Biochemist: The target is the antitoxin HicB from Lachnospiraceae.

Target sequence: MKNIMEYKDYLGSVEFSEEDEMFFGRVLGIHSLISYEDDNAKGLISDFHNSVDEYLKWCEGEERKAEKAYNR

Starting minibinder: SETIKEKKKRIRNRINILFFRIRNAIIELVEEGKLKDPKLREELRSLAKQMRELEPYWREYEKEKVEELLKKADEVLQ

Here is the predicted structure of the unmutated complex.
């Protein structure tokens, strides 16, 4: 089992918070903060995909070049 | 009525977009030669204030990154 997800050439971490009883993570290797969370694995994957898609839409809407992961 | 989970997701999304907009404003001011644009400086100040108002909701894993961004915003606005 990987602790990393991949979507549209972005890598995202998978972490668990015992204190909050939830899964969470963030897109790796970029300067922007793109975080996601859910209380189950399927929901976490969905939120990761949605968060990347929203980031890309924000970039298009503001005519900004999307960052590429510099650790990739 | 909004559930606790829905509120947490809405606030997280707001933090993400505020981070994005603050970072873009800093880039415009520093890298794109707009350092003295009064509208952009006022926008950065407003965005930074909105992000600070959400501090009770910052996740532990994002605090350092948000603090670094806001510190850069303060330096630019000096």
């Amino acid at each position: 089992m990987k602790n990393i997800m991949e979507y549209k050439d972005y890598l995202g971490s998978v972490e668990f918070s015992e204190e909050d009883e939830m899964f969470f993570g963030r897109v790796l290797g970029i300067h922007s903060l793109i975080s996601y969370e859910d209380d189950n694995a399927k929901g976490l994957i969905s939120d990761f995909h949605n968060s990347v898609d929203e980031y890309l839409k924000w970039c298009e809407g503001e005519e900004r070049k999307a960052e590429k992961a510099y650790n990739r | 009525s909004e559930t606790i989970k829905e509120k947490k997701k809405r606030i997280r999304n707001r933090i993400n977009i505020l981070f994005f907009r603050i970072r873009n404003a800093i880039i415009e001011l520093v890298e794109e030669g707009k350092l003295k644009d009064p509208k952009l400086r006022e926008e950065l100040r407003s965005l930074a204030k909105q992000m600070r108002e959400l501090e009770p909701y910052w996740r532990e894993y994002e605090k350092e990154k948000v603090e670094e961004l806001l510190k850069k915003a303060d330096e630019v606005l000096q």

Structural biologist: All structures and changes in binding here are computed predictions, with no measurement to confirm them.

Biochemist: The first design is F19H+R23Y. Binder F19 lies against target S32 and L33, while binder R23 touches target H31 and forms a salt bridge with E67. What happens?

Structural biologist: It ranks about level with the start, which remains our reference, the best design so far. The histidine keeps both contacts and hydrogen-bonds to the backbone of target L33. The tyrosine keeps target H31 but loses the salt bridge, so gains and losses may cancel.

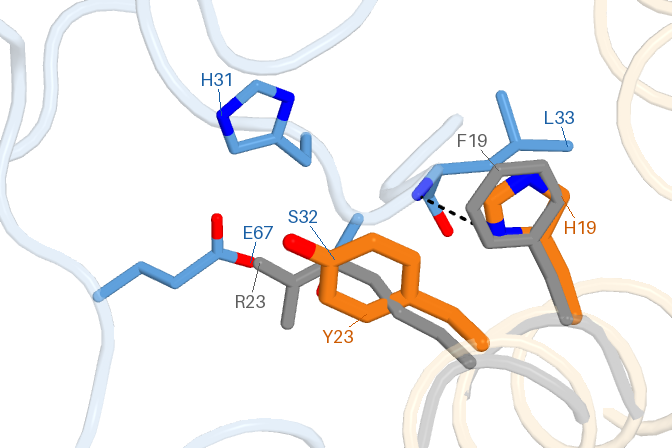
F19H+R23Y, with old side chains gray, new ones orange, and target H31, S32, L33 and E67 blue. The close-ups each come from a single predicted structure, whose polar contacts are dashed; a bond that most other predictions lack is treated as absent in the text.

Biochemist: What about R23Y+E62V? Binder E62 sits in a loop, against target L33.

Structural biologist: That ranks better and becomes the reference. Tyrosine and valine keep target H31 and L33 respectively, and binder K9 gains contacts with target E37 and D47, though some backbone hydrogen bonds disappear elsewhere. Valine plausibly suits a greasy leucine better than glutamate does, but neither edit is tested alone.

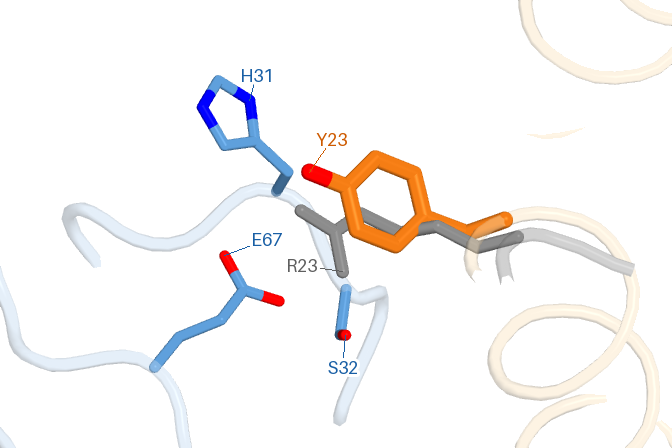
R23Y beside target H31, S32 and E67.

Biochemist: Next is F20V+R59N. Binder F20, on the first helix, contacts target Y55, W58, C59, E62 and R64. The binder's loop residue R59 pairs with target D20 and E37 and touches M22.

Structural biologist: The ranking hardly moves, so the reference stays. Valine retains target Y55 and W58, and asparagine hydrogen-bonds to target E37. Binder R21 also settles against target W58, perhaps offsetting the missing ring.

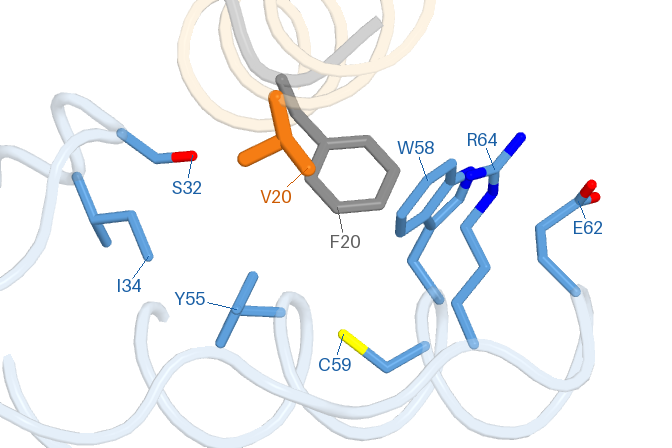
F20V among target Y55, W58, C59, E62 and R64.

Biochemist: And F20E+R21N? That replaces the same ring, along with binder R21's salt bridge to target E62.

Structural biologist: It ranks far worse. The glutamate touches target W58 and hydrogen-bonds to S32, the asparagine only grazes W58, and binder N16 loses contacts. A charge beside aromatic rings is probably costly, though the lost salt bridge may contribute.

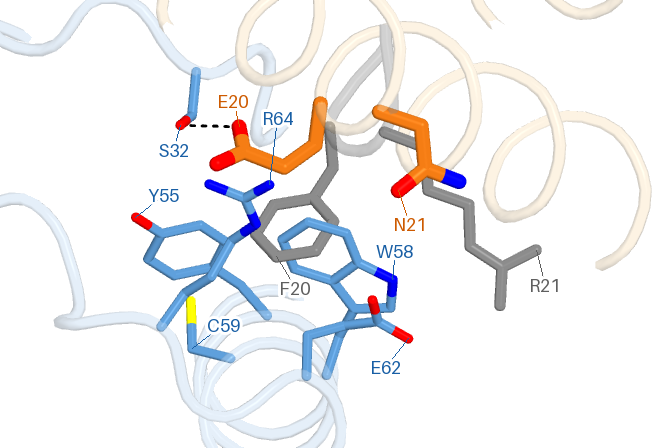
F20E+R21N with target S32, Y55, W58 and E62.

Biochemist: K8R changes a first-helix lysine that has no stable contact with the target. Does it matter?

Structural biologist: The design ranks better, and K8R is carried forward. Arginine finds no lasting partner either, and binder F20 loses its contact with target E62, so the contacts don't explain the gain.

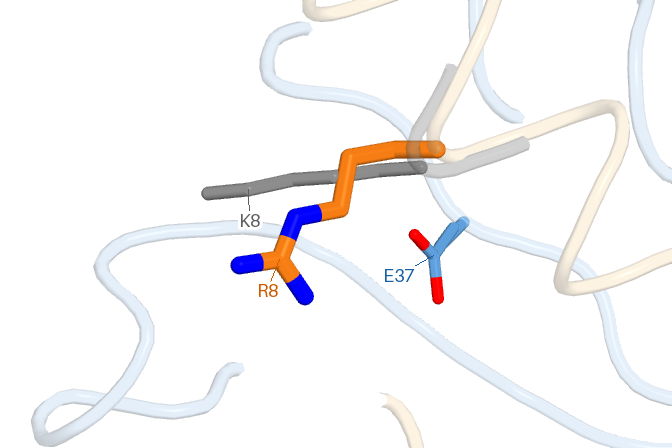
K8R shown with target E37.

Biochemist: How does V62W fare, where the binder's valine rests on target L33?

Structural biologist: About the same as the reference, so valine stays. Tryptophan lies against that same leucine, which suggests that extra bulk adds little here.

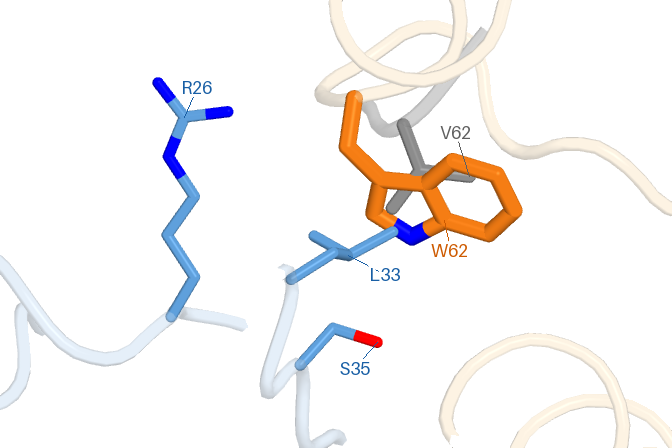
V62W near target R26, L33 and S35.

Biochemist: R59H+Y61I alters the binder's loop. The arginine bridges to target D20 and E37, while the tyrosine touches target M22, F24 and S35 and hydrogen-bonds to E37.

Structural biologist: It's essentially a tie, and neither edit is kept. Both new residues meet target F24, and the isoleucine adds target G25 and a backbone hydrogen bond with R26. These contacts may make up for the lost salt bridges.

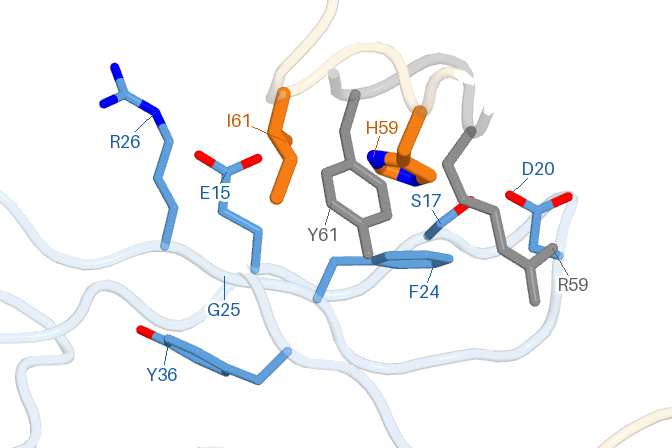
R59H+Y61I with target D20, F24, G25 and R26.

Biochemist: What about R12H? From the first helix, binder R12 lies along target S35, hydrogen-bonds to its backbone and pairs with target D47.

Structural biologist: This one ranks far worse. Histidine still hydrogen-bonds to target S35 and touches E37, but the backbone bond and salt bridge are gone. It probably lacks the reach and charge to make both.

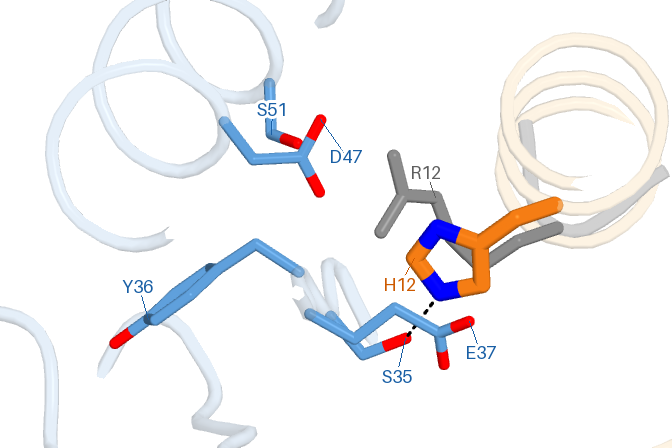
R12H beside target S35, Y36, E37 and D47.

Biochemist: Then Y61F+V66A, removing the hydroxyl from the tyrosine that bonds to target E37 and trimming a third-helix valine that just brushes target L33?

Structural biologist: The pair ranks worse. Phenylalanine keeps target F24 and S35 but loses M22 and the hydrogen bond, while alanine makes no consistent contact. Binder R21 also parts from target E62. Either edit could be responsible.

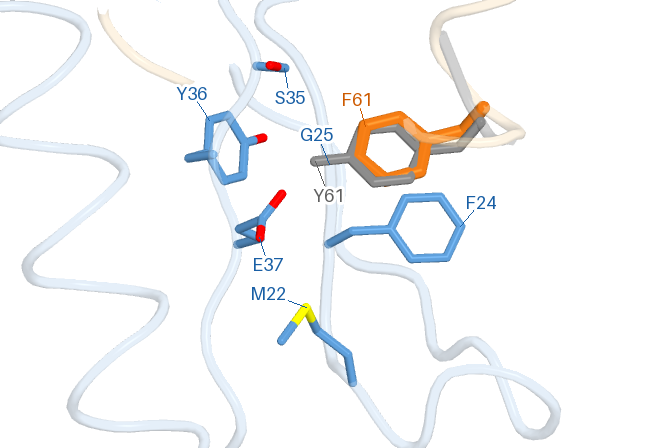
Y61F with target M22, F24, S35 and E37.

Biochemist: R21H replaces the binder arginine that leans on target E62 and pairs with its charge. What follows?

Structural biologist: No real change in rank, and arginine stays. Histidine touches the same glutamate without a salt bridge, so that charge pair appears dispensable.

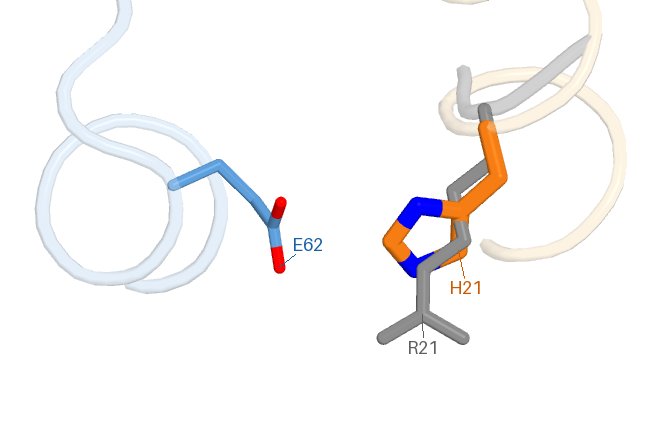
R21H next to target E62.

Biochemist: And I17L, where the first helix's isoleucine sits against target W58?

Structural biologist: Leucine ranks better, giving us a new reference. It touches the same tryptophan, and no other contacts change. It may fit the ring more comfortably or favor the helix more, but both are inferences.

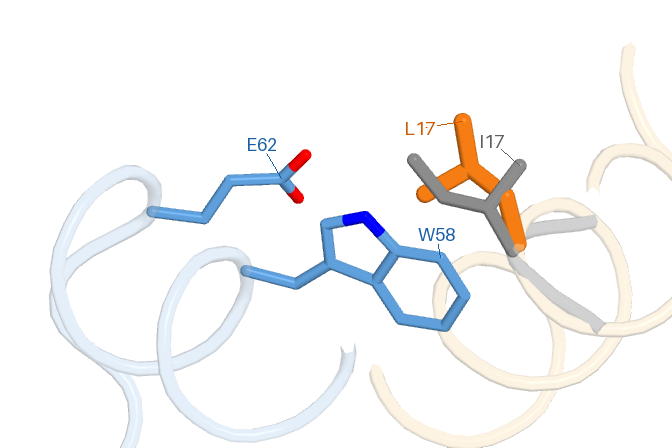
I17L with target W58 and E62.

Biochemist: In this reference, binder Y61 contacts target F24 and S35 and hydrogen-bonds to E37. What does Y61H do?

Structural biologist: It comes out roughly even and isn't adopted. Histidine keeps only target F24, while binder E32 and K65 gain contacts elsewhere. The bond to target E37 seems optional, so its loss is a doubtful explanation for Y61F+V66A.

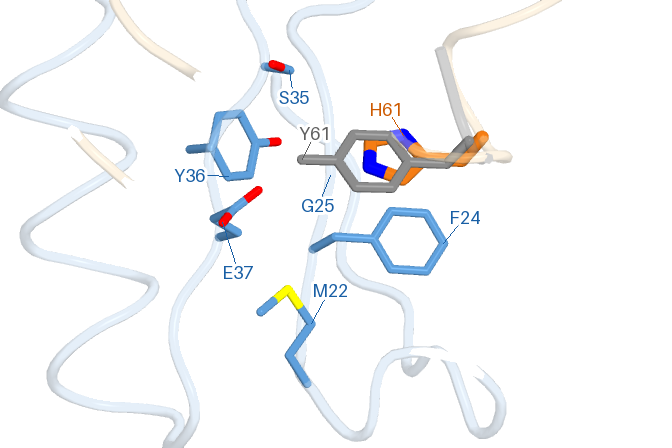
Y61H near target F24, S35 and E37.

Biochemist: Next is N13D+F20L. Binder N13 only skims target W58, and binder F20 spans the target patch around Y55 and W58.

Structural biologist: Together they rank far worse. Aspartate has no stable partner, leucine keeps just the two target aromatics, and binder N16 slips off target I34 and W58. Reduced packing or the new charge could be to blame, although valine kept those same aromatics in a design that held its rank.

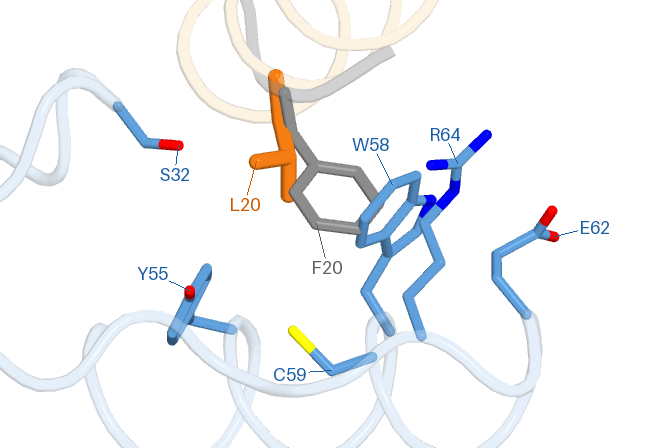
F20L among target Y55, W58, C59, E62 and R64.

Biochemist: How about K5L+L17D? Binder K5 forms salt bridges with target D38 and D39, and binder L17 rests on target W58.

Structural biologist: Far worse than the reference. The new leucine touches target M22 in place of the acidic pair, and aspartate sits against target W58. Losing salt bridges and pressing a charge onto a ring could both hurt, and this design can't separate them.

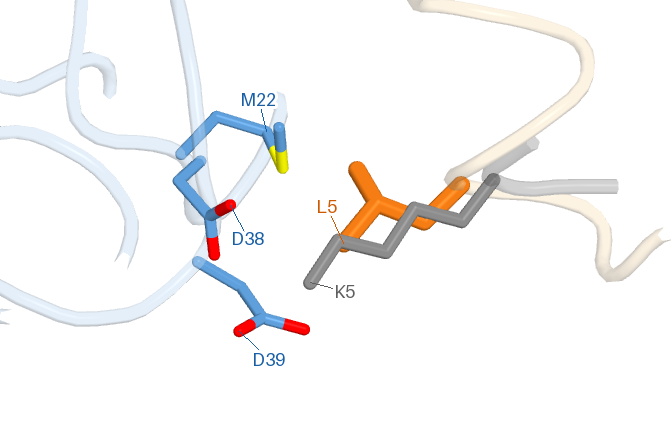
K5L with target M22, D38 and D39.

Biochemist: What does R59Y do alone, given that arginine's bridges to target D20 and E37 and its contact with M22?

Structural biologist: It ranks worse. Tyrosine makes only glancing contact with the two acids. Asparagine and histidine were tolerated here, but each made a replacement contact and came with another edit, so the cost may lie in losing the bridges without compensation.

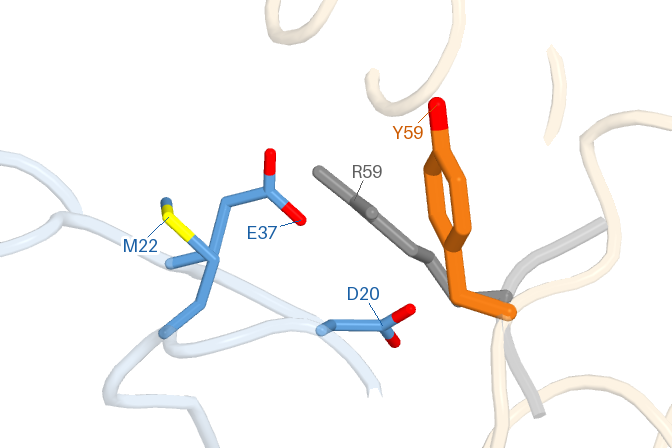
R59Y beside target D20, M22 and E37.

Biochemist: And F20M, exchanging the ring that touches target Y55, W58, C59, E62 and R64 for a flexible chain?

Structural biologist: Methionine ranks far worse. It reaches target S32, Y55 and W58 but loses the rest, while binder N16 leaves target W58 and binder R21 leaves target E62. The ring's broad coverage probably helps, though the contacts don't explain why F20V+R59N manages without it.

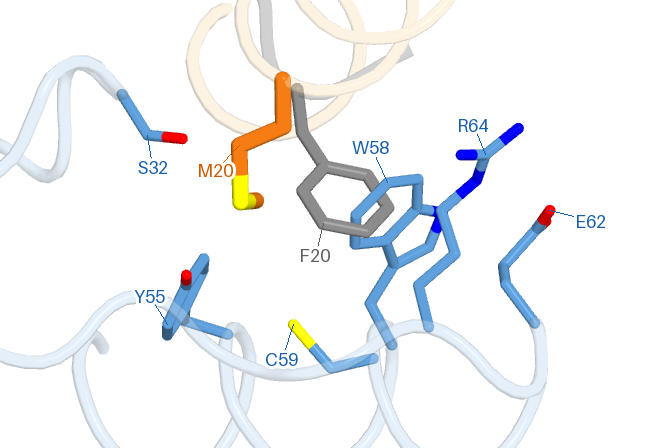
F20M with target S32, Y55, W58, C59, E62 and R64.

Biochemist: What about Y23A, where the binder's tyrosine lies against target H31?

Structural biologist: The result is a worse rank, so tyrosine stays. Alanine has no persistent contact, and binder R59 loses its bridge to target D20. This position likely needs enough length to reach target H31.

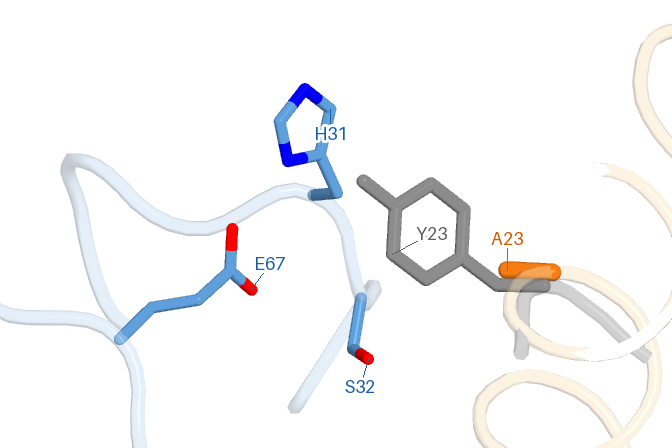
Y23A near target H31, S32 and E67.

Biochemist: Which design is best overall?

Structural biologist: The one carrying K8R+I17L+R23Y+E62V. It ranks far better than the start, and its interface is predicted with confidence.

Its sequence: SETIKEKRKRIRNRINLLFFRIYNAIIELVEEGKLKDPKLREELRSLAKQMRELEPYWREYVKEKVEELLKKADEVLQ

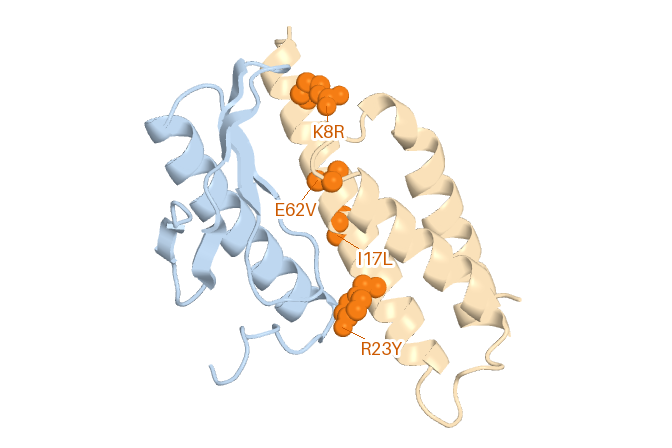
The whole final complex, with the target pale blue, the binder pale orange and side chains that differ from the start as orange spheres.

Biochemist: So what does this target want from a binder?

Structural biologist: The predictions favor a first helix with a positive stretch followed by a hydrophobic one. Binder K5, K9 and R12 meet the target's acidic D38, D39 and D47, with the clearest evidence for arginine at 12. Binder R12 and N16 also hydrogen-bond to the backbone of target S35. Further along, leucine at 17 and phenylalanine at 20 cover the patch around target W58, and a large side chain such as tyrosine at 23 reaches target H31.

In the binder's loop, the favored design has arginine at 59 facing target D20 and E37, and a nonpolar residue at 62 against target L33. Binder positions 21 and 61 look more tolerant, and arginine at 8 is preferred without an evident partner.

The predictions argue against histidine at binder position 12, methionine at 20, alanine at 23 and tyrosine at 59. Acidic residues near target W58, at binder positions 13, 17 or 20, also look best avoided, though each appears only alongside another edit.